# Editing a minibinder against Phytoplasma IscU

The target is the IscU protein from Phytoplasma: MLEINKLYRDLIIKHYQEPQNWGLSQDPDFINITNKNVSCGDSISLQIKILNSKLIDIKYETQACAICCASASLMSINFKNIEISKILEKINHFLAMINNQMYDETQLDKELLLFKHFINFPGRVTCISLPWKSLQELIKTHNKKSY

The starting minibinder is: HLSPEDKAEEREVFDEVYDLVDEAKKNSKNAEEFKKAFQAIRAEVLRKYPDFAERIGERRFERVGLGGYANMAIEQLELKEAQ

Predicted starting complex, target first:
């Protein structure tokens, strides 16, 4: 049955129209990544600032569908002042959730559970995943430079 | 940045398209019939909301998530056809 709860439709539209943490910074302390989803054309430029192994700031800009924009906005508000190892753990649970794999629901804020409604739609899962995979890649690249 | 009026209009468009797509899915026998219905929905919405249409252009209608909802309906109808 194709039905998105009215509440979840409103949440997607809100974060599309009023995205949190949107707008790239010129501060050289940000590390950055740009990724594009070739299949749907969605793109994200993502910046984070890491201090003492914590994500202390996050900025981004998207050119993407409403669902991807909402995913990026919701992601961005969940991780400020969180240790990067814990962020990676939470990303794994989110990606497992939208790929219909085992995950710990208590690791994810309730608003993020709206994305479960898209697990049977691979094109939507790809869009939803883009911000989260980009953050994961950016953190992992940062950690590799430490070696 | 959209004005409050443009945001409210955009919200109204999203709600209307979602409802029209849900109805078209219920009334369509298969994905091909739904695709025709969706093209009519798209054309009517762009006509009804000329300021919205100008802001997004025809090819951006699908990218703002409205075509994505239609694609979900198509996928469900195609799955039903395969059963």
């Amino acid at each position: 049955m194709l039905e998105i709860n009215k509440l979840y439709r409103d949440l997607i539209i809100k974060h599309y129209q009023e995205p949190q943490n949107w707008g790239l910074s010129q501060d050289p302390d940000f590390i950055n990544i740009t990724n594009k989803n070739v299949s749907c054309g969605d793109s994200i430029s993502l910046q984070i600032k890491i201090l003492n192994s914590k994500l202390i700031d996050i900025k981004y800009e998207t050119q993407a569908c409403a669902i991807c924009c909402a995913s990026a906005s919701l992601m961005s508000i969940n991780f400020k002042n969180i240790e990067i190892s814990k962020i990676l753990e939470k990303i794994n649970h989110f990606l497992a959730m939208i790929n219909n794999q085992m995950y710990d629901e208590t690791q994810l804020d309730k608003e993020l559970l709206l994305f479960k409604h898209f697990i049977n739609f691979p094109g939507r899962v790809t869009c939803i995943s883009l911000p989260w995979k980009s953050l994961q890649e950016l953190i992992k690249t940062h950690n590799k430079k430490s070696y | 940045h959209l004005s409050p009026e443009d945001k409210a209009e955009e919200r109204e468009v999203f709600d209307e398209v979602y409802d029209l797509v849900d109805e078209a899915k219920k009334n369509s026998k298969n994905a091909e019939e739904f695709k025709k219905a969706f093209q009519a929905i798209r054309a009517e919405v762009l006509r009804k909301y000329p300021d919205f249409a100008e802001r997004i252009g025809e090819r951006r209608f699908e990218r703002v998530g409205l075509g994505g909802y239609a694609n979900m309906a198509i996928e469900q109808l195609e799955l039903k056809e395969a059963q």

Every structure and binding outcome here comes from prediction, and none has been measured.

1. What does Val45Met, in the binder's helix 2, do? Computed binding stays about level, and the starting design remains the baseline. Neither valine nor methionine keeps a contact with the target here. Binder Met72 newly meets target Ile4, with no evident benefit.

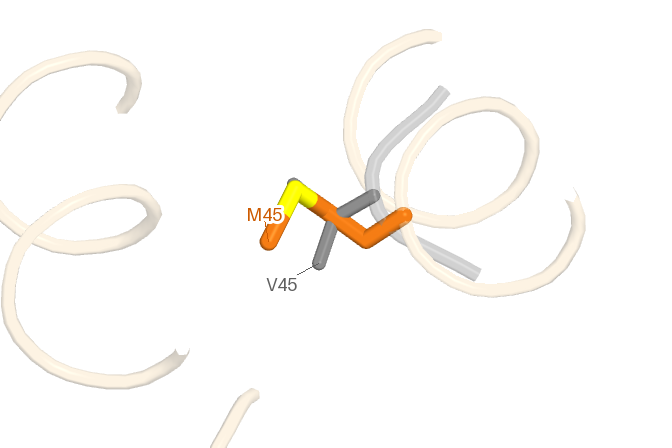
Val45Met is shown with no target residue near enough to draw; in the close-ups the old side chain is gray, the new one orange and target residues blue. Throughout, dashed lines are the polar contacts of just the one model drawn; only those that persist from model to model count as bonds in the text.

2. How does Lys25Val fare in helix 1? It ranks higher and becomes the baseline. The lysine lies against target Leu2, while the valine has no lasting partner, so the benefit is probably indirect. Binder Tyr18 now meets target Tyr8, and binder Lys7 and Arg11 gain hydrogen bonds to the backbone of target Gln17 and Arg9, respectively. Binder Asp15 loses a salt bridge to target Lys6 but also escapes the like charge of target Asp10.

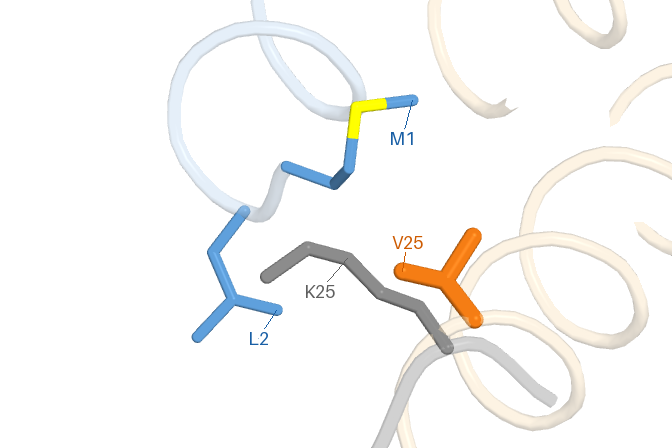
Lys25Val is shown with target Met1 and Leu2.

3. What follows from Arg11Ser/Asp22His/Arg60Met/Met72Leu, across helices 1, 4 and 5? The variant falls far behind in the prediction and cannot be placed reliably on the target. In the baseline, binder Arg11 hydrogen-bonds to the backbone of target Arg9, Asp22 to target Asn5 and Arg60 to target Tyr16, while Met72 sits in a largely hydrophobic patch around target Ile67, Phe118 and Phe121. Disturbing so many polar contacts may be the cost, but no single edit can be blamed.

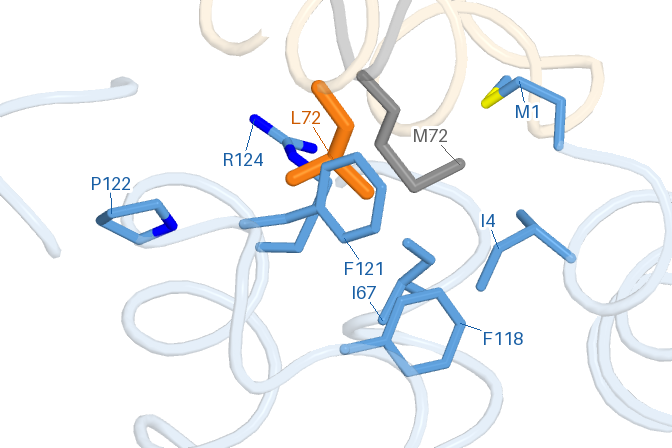
Met72Leu is overlaid on the baseline pose, near target Ile4, Ile67, Phe118, Phe121 and Arg124.

4. What about Val64Gly/Leu79Arg, in helices 4 and 5? Computed binding goes up, and both edits enter the baseline. Binder Val64 rests against target Tyr16 and Ala66; glycine instead makes a backbone-to-backbone hydrogen bond with Ala66, plausibly because the chains can draw closer. Where binder Leu79 has no regular partner, arginine forms a salt bridge with target Glu3 and a hydrogen bond to the backbone of target Asn120. Either edit, or both, could account for the gain.

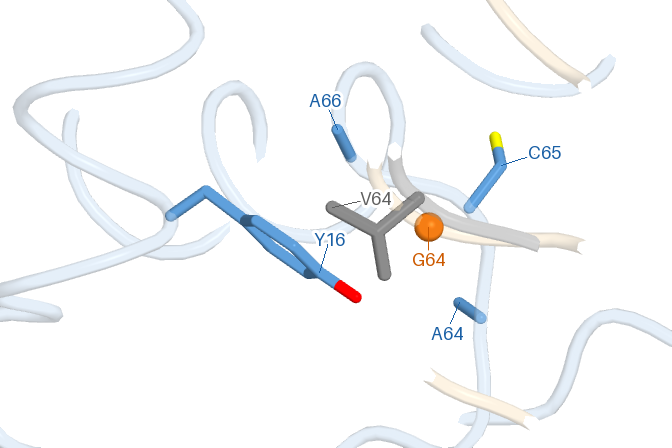
Val64Gly is shown with target Tyr16, Ala64, Cys65 and Ala66.

5. Where does Arg11Gln/Asp22Val, both in helix 1, leave the design? It is a much poorer predicted binder, so the baseline stands. Glutamine gives up the arginine's hydrogen bond to the backbone of target Arg9 and only grazes target Ile13 and Gln17. Binder Asp22 touches target Met1, hydrogen-bonds to target Asn5 and the Leu2 backbone, and pairs with the charge of target Arg9. Valine, with no polar group on its side chain, keeps none of this.

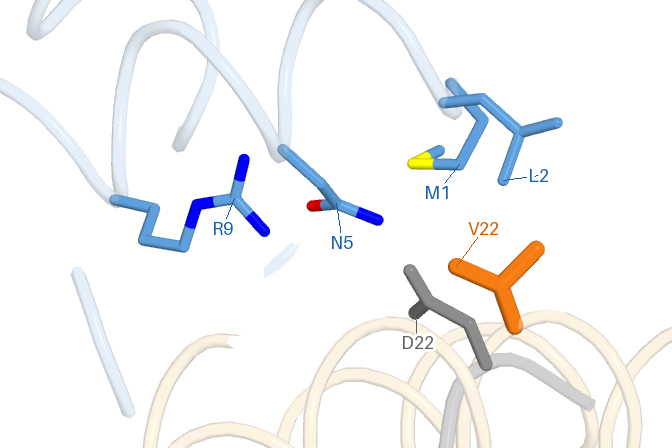
Asp22Val is shown with target Met1, Leu2, Asn5 and Arg9.

6. What happens with Arg60Tyr/Arg63His/Tyr69Asp/Glu75Pro, in helices 4 and 5? This round ranks far lower and yields no trustworthy complex. At stake are the salt bridges from binder Arg63 to target Asp42 and from binder Glu75 to target Arg124, along with the packing of binder Arg60 against target Tyr16 and binder Tyr69 against target Leu2 and Tyr8. Proline may also distort helix 5, though the effects cannot be separated.

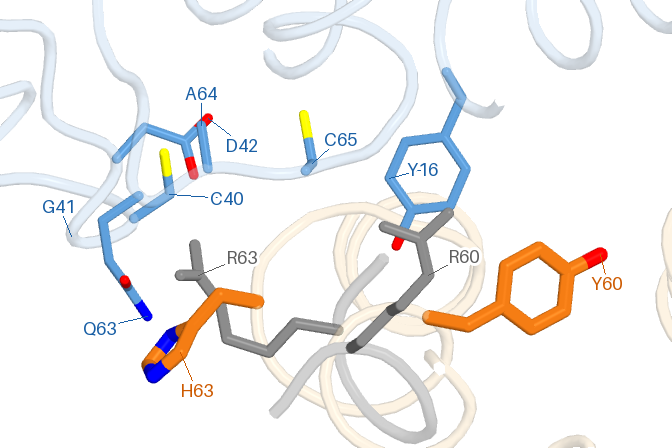
Arg63His and Arg60Tyr appear with target residues including Tyr16, Cys40 and Asp42.

7. How does the design respond to Arg11Leu/Val25Ala/Arg60Ser/Glu75Ala, in helices 1, 4 and 5? Computed binding drops sharply, and the binder's placement becomes uncertain. Alanine cannot reproduce binder Glu75's salt bridge to target Arg124 or its hydrogen bond to the backbone of target Gly123, nor can leucine's side chain bond to target Arg9. The other edits shorten side chains beside target Met1 and Tyr16. Several losses probably add up.

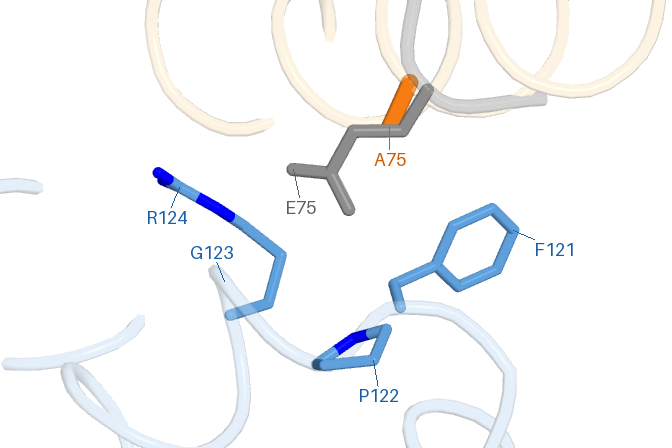
Glu75Ala is shown with target Phe121, Pro122, Gly123 and Arg124.

8. What comes of Phe38Glu/Phe52Leu/Arg63Lys/Met72Leu, in helices 2 through 5? The variant is predicted to bind better and becomes the baseline. Binder positions 38 and 52 make no lasting target contact before or after. Lys63 keeps the salt bridge to target Asp42, trades a hydrogen bond to the backbone of target Cys40 for a backbone-to-backbone one with Ala66, and settles against target Ala64 and Cys65. Binder Leu72 keeps methionine's partners except target Phe118. The credit cannot be divided, but leucine here is unlikely to explain round 3 by itself.

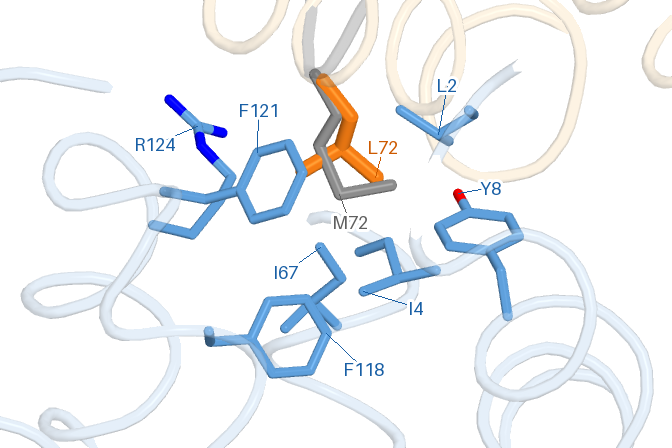
Met72Leu is shown among target Leu2, Ile4, Tyr8, Ile67, Phe118, Phe121 and Arg124.

9. And Asp22His/Arg60Leu/Leu72Lys/Ala73Glu, in helices 1, 4 and 5? It comes out far behind in the prediction, with no dependable bound arrangement. Lysine would bring a positive charge into binder Leu72's greasy site, beside the already positive target Arg124. That is a plausible cause, but the round also alters binder Asp22's polar network, Arg60's contact with target Tyr16 and the small residue next to target Leu2.

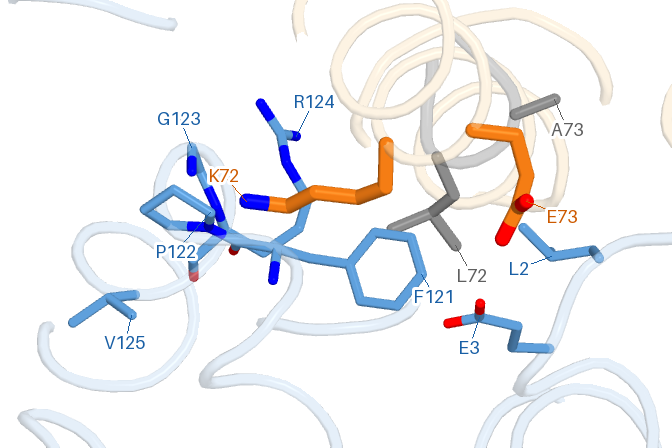
Leu72Lys and Ala73Glu are overlaid on the baseline pose, near target Leu2, Glu3, Phe121 and Arg124.

10. What is the effect of Tyr18Val/Gln76Asn, in helices 1 and 5? Computed binding goes down steeply. Binder Tyr18 spans target Tyr8, Arg9 and Ile13, whereas the smaller valine reaches only Arg9. Asparagine, a carbon shorter than glutamine, still touches target Phe121 but loses the hydrogen bonds to the backbone of target Met1 and Glu3. Lost reach is a reasonable explanation, without showing which position matters more.

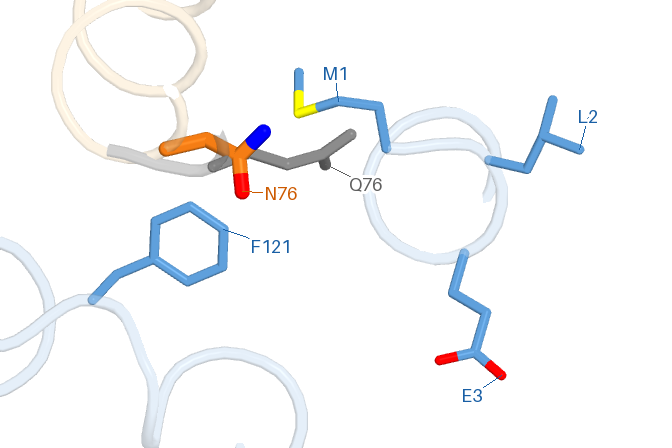
Gln76Asn is shown with target Met1, Leu2, Glu3 and Phe121.

11. How does Asp22Trp/Lys63Glu, in helices 1 and 4, compare with the baseline? It ranks far lower. Tryptophan lies against target Met1 and Asn5 without the aspartate's hydrogen bonds or salt bridge. Glutamate reverses the charge facing target Asp42, loses that salt bridge and only skims target Cys65 and Ala66. Binder Arg59 takes over the pairing with Asp42, which apparently does not make up for these losses.

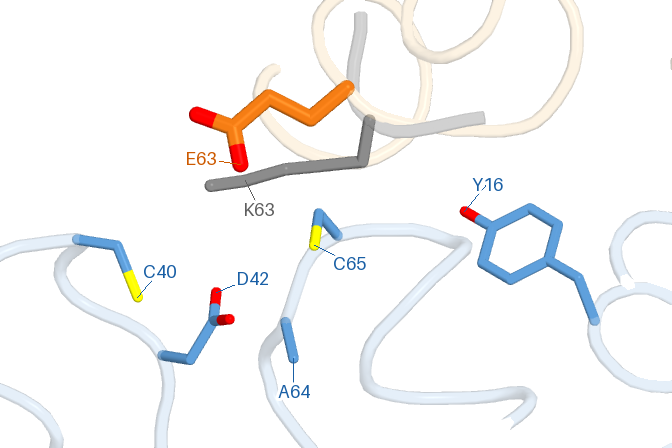
Lys63Glu is shown with target Tyr16, Cys40, Asp42, Ala64 and Cys65.

12. What if helices 1 and 4 receive Asp22Ala/Gly64Ala? The result is predicted to bind much worse. Binder Ala22 merely brushes target Met1 and Leu2, and its polar network is gone. Binder Gly64 lies lightly against target Tyr8, Ile13, Tyr16 and Ala66, yet the larger alanine holds no contact. Even a methyl group may push these surfaces apart, although losing the aspartate could also explain the result.

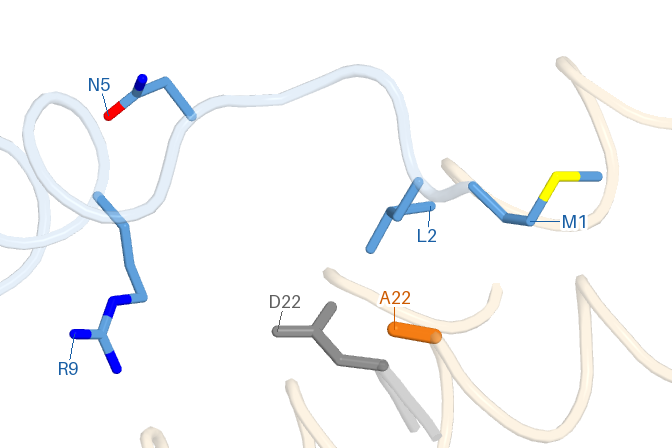
Asp22Ala is shown with target Met1, Leu2, Asn5 and Arg9.

13. Which way does Arg60Lys/Lys80His, in helices 4 and 5, move the prediction? Computed binding goes down, and the baseline is kept. Lysine still leans on target Tyr16 as the arginine does, but histidine, shorter and mostly neutral, loses binder Lys80's salt bridge to target Glu3. Binder Phe14 also parts from target Ile13. The lost bridge is the most visible change, though it is not tested alone.

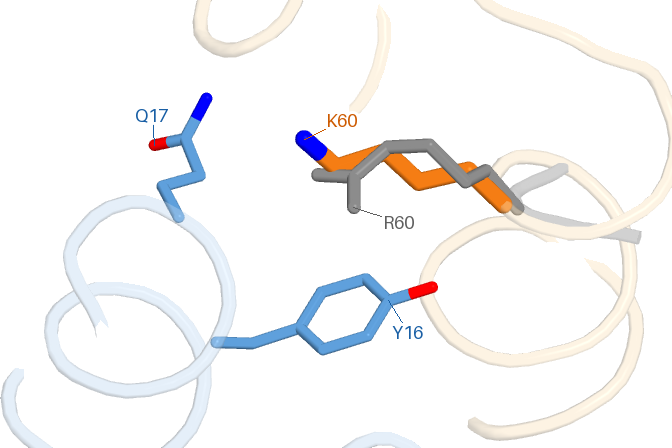
Arg60Lys is shown with target Tyr16 and Gln17.

14. What does Glu75Asp do on its own in helix 5? It makes a poorer predicted binder. Aspartate keeps the charge and the contact with target Phe121, but loses the salt bridge to target Arg124 and the hydrogen bond to the backbone of target Gly123. Binder Lys80's bridge to target Glu3 also goes. The likely lesson is that a charge needs enough side chain to reach its partner.

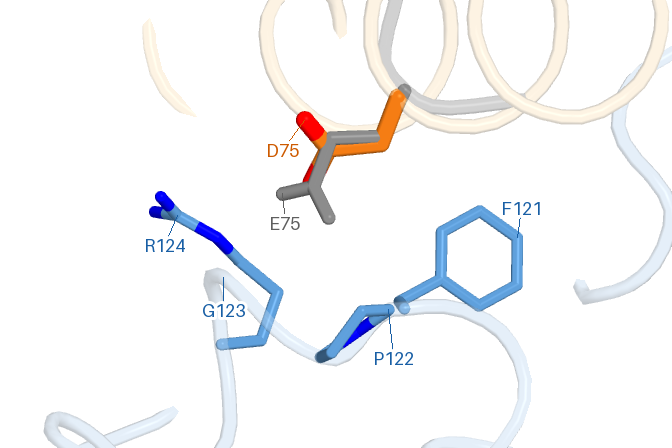
Glu75Asp is shown with target Phe121, Pro122, Gly123 and Arg124.

15. How about Gly64Leu alone, in helix 4? It ranks far below the baseline. Leucine presses against target Tyr16 but gives up glycine's light contacts with target Tyr8, Ile13 and Ala66. The effect spreads to helix 1, where binder Tyr18 leaves target Tyr8 and Ile13, and binder Arg11 loses its bond to target Arg9. This single edit suggests that bulk here props the interface open.

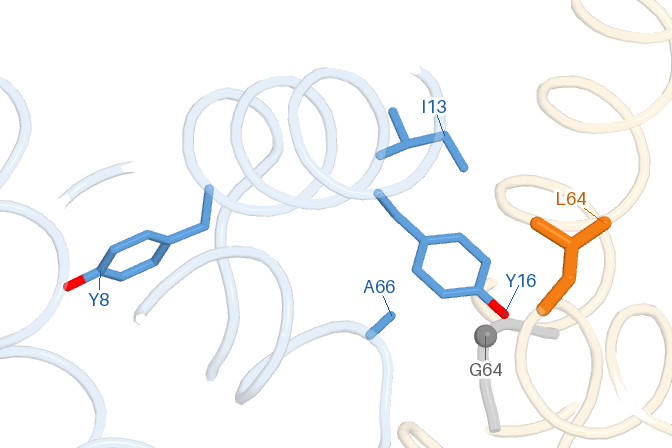
Gly64Leu is shown with target Tyr8, Ile13, Tyr16 and Ala66.

16. What results from Arg11Met/Leu72Gly, in helices 1 and 5? Predicted binding is much worse, and no credible placement emerges. Glycine removes the side chain that fills the space among target Leu2, Ile4, Tyr8, Ile67, Phe121 and Arg124, and may loosen its own helix. Methionine cannot supply binder Arg11's hydrogen bond to the backbone of target Arg9. Either loss could matter.

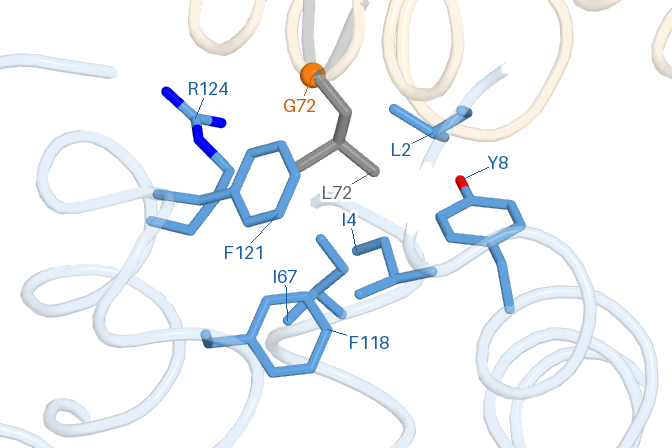
Leu72Gly is overlaid on the baseline pose, among target residues including Ile4, Tyr8, Ile67 and Phe121.

17. Where does Asp22Glu/Val25Lys/Lys26Arg/Gly64Val, in helices 1 and 4, land? It lands far behind in the prediction, and the binder shifts on the target. Binder positions 22, 25 and 26 all lose hold of target Met1, and glutamate keeps none of the aspartate's polar contacts despite sharing its charge. Binder Val64 meets target Tyr16 as leucine does in round 15, so crowding there may drive the shift.

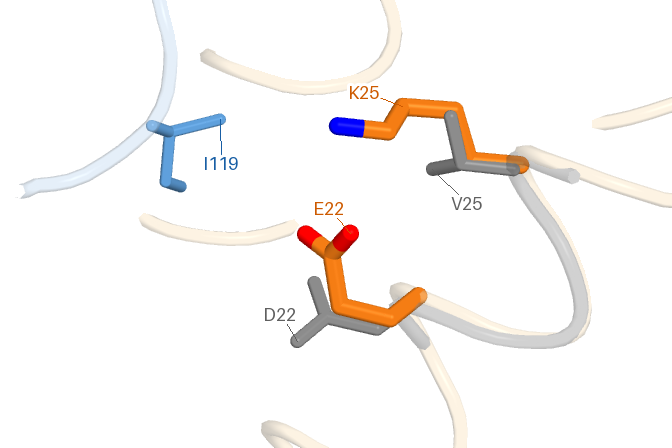
Asp22Glu and Val25Lys are shown with target Ile119, with the old binder overlaid on the new pose.

18. What does Gly68Leu/Gln76Asp do in helix 5? It comes out ahead in the prediction and becomes the baseline. Binder Gly68 only grazes target Tyr8, whereas leucine reaches target Cys65 and Ile67, suitable partners for a nonpolar side chain. Binder Asp76 stays against target Phe121 but releases target Met1, Leu2 and Glu3. Helix 1 adjusts too: binder Lys7 and Arg11 engage target Gln17, binder Glu10 meets target Tyr16, and binder Tyr18 leaves target Tyr8 and Ile13. The new hydrophobic packing may outweigh the losses, but neither edit is isolated.

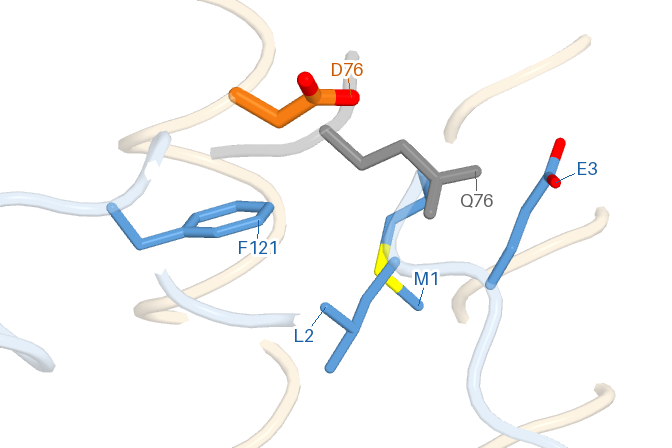
Gln76Asp is shown with target Met1, Leu2, Glu3 and Phe121.

19. How does Phe14Met/Lys80Tyr fare, in helices 1 and 5? Computed binding falls a long way, the complex is no longer modelled with confidence, and the baseline stands. Binder Phe14 lays its ring against target Arg9, Ile12 and Ile13, while binder Lys80 now has no stable partner. That makes the exchange of a rigid ring for flexible methionine the likelier cause, though an unproven one.

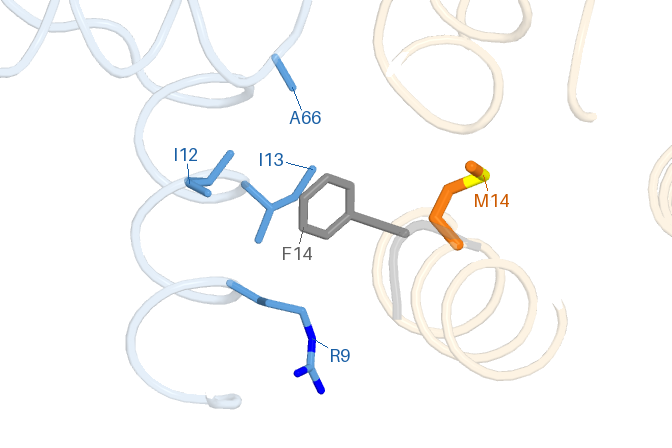
Phe14Met is overlaid on the baseline pose, near target Arg9, Ile12, Ile13 and Ala66.

The best design is the one from round 18, which ranks far above the start and has a confidently predicted interface. It carries Lys25Val/Phe38Glu/Phe52Leu/Arg63Lys/Val64Gly/Gly68Leu/Met72Leu/Gln76Asp/Leu79Arg, giving this sequence: HLSPEDKAEEREVFDEVYDLVDEAVKNSKNAEEFKKAEQAIRAEVLRKYPDLAERIGERRFEKGGLGLYANLAIEDLERKEAQ

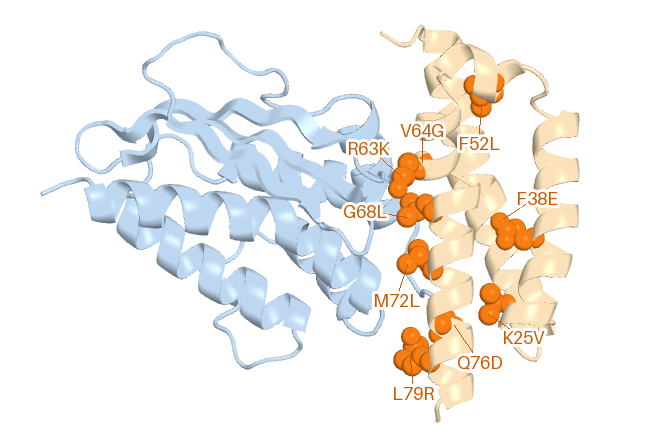
The whole final complex shows the target in pale blue and the binder in pale orange, with side chains that differ from the start as orange spheres.

What, then, does this target want from a binder? On helix 1, the predictions favor aromatic residues at positions 14 and 18, against target Arg9 and its neighbors, with polar Lys7, Glu10 and Arg11 around target Gln17, and valine over lysine at position 25. Every round that replaces binder Arg11, Asp22 or Arg60 ranks lower, but always alongside other edits, and Asp22 is not among the best design's main contacts, so keeping these is a precaution.

On helix 4, they favor arginine at position 60 beside target Tyr16, a positive side chain at 63 for target Asp42, and glycine at 64, where the backbones approach. On helix 5, they favor hydrophobic side chains at 68, for target Cys65 and Ile67, and at 72, for target Phe118 and Phe121, together with glutamate at 75 near target Phe121 and arginine at 79 reaching target Asn120.

The clearest things to avoid, each predicted from a single edit, are bulk at binder position 64 and a shorter acid at 75. The combined rounds also argue against a negative charge at binder position 63, lysine or glycine at 72, and removing the rings at 14 and 18.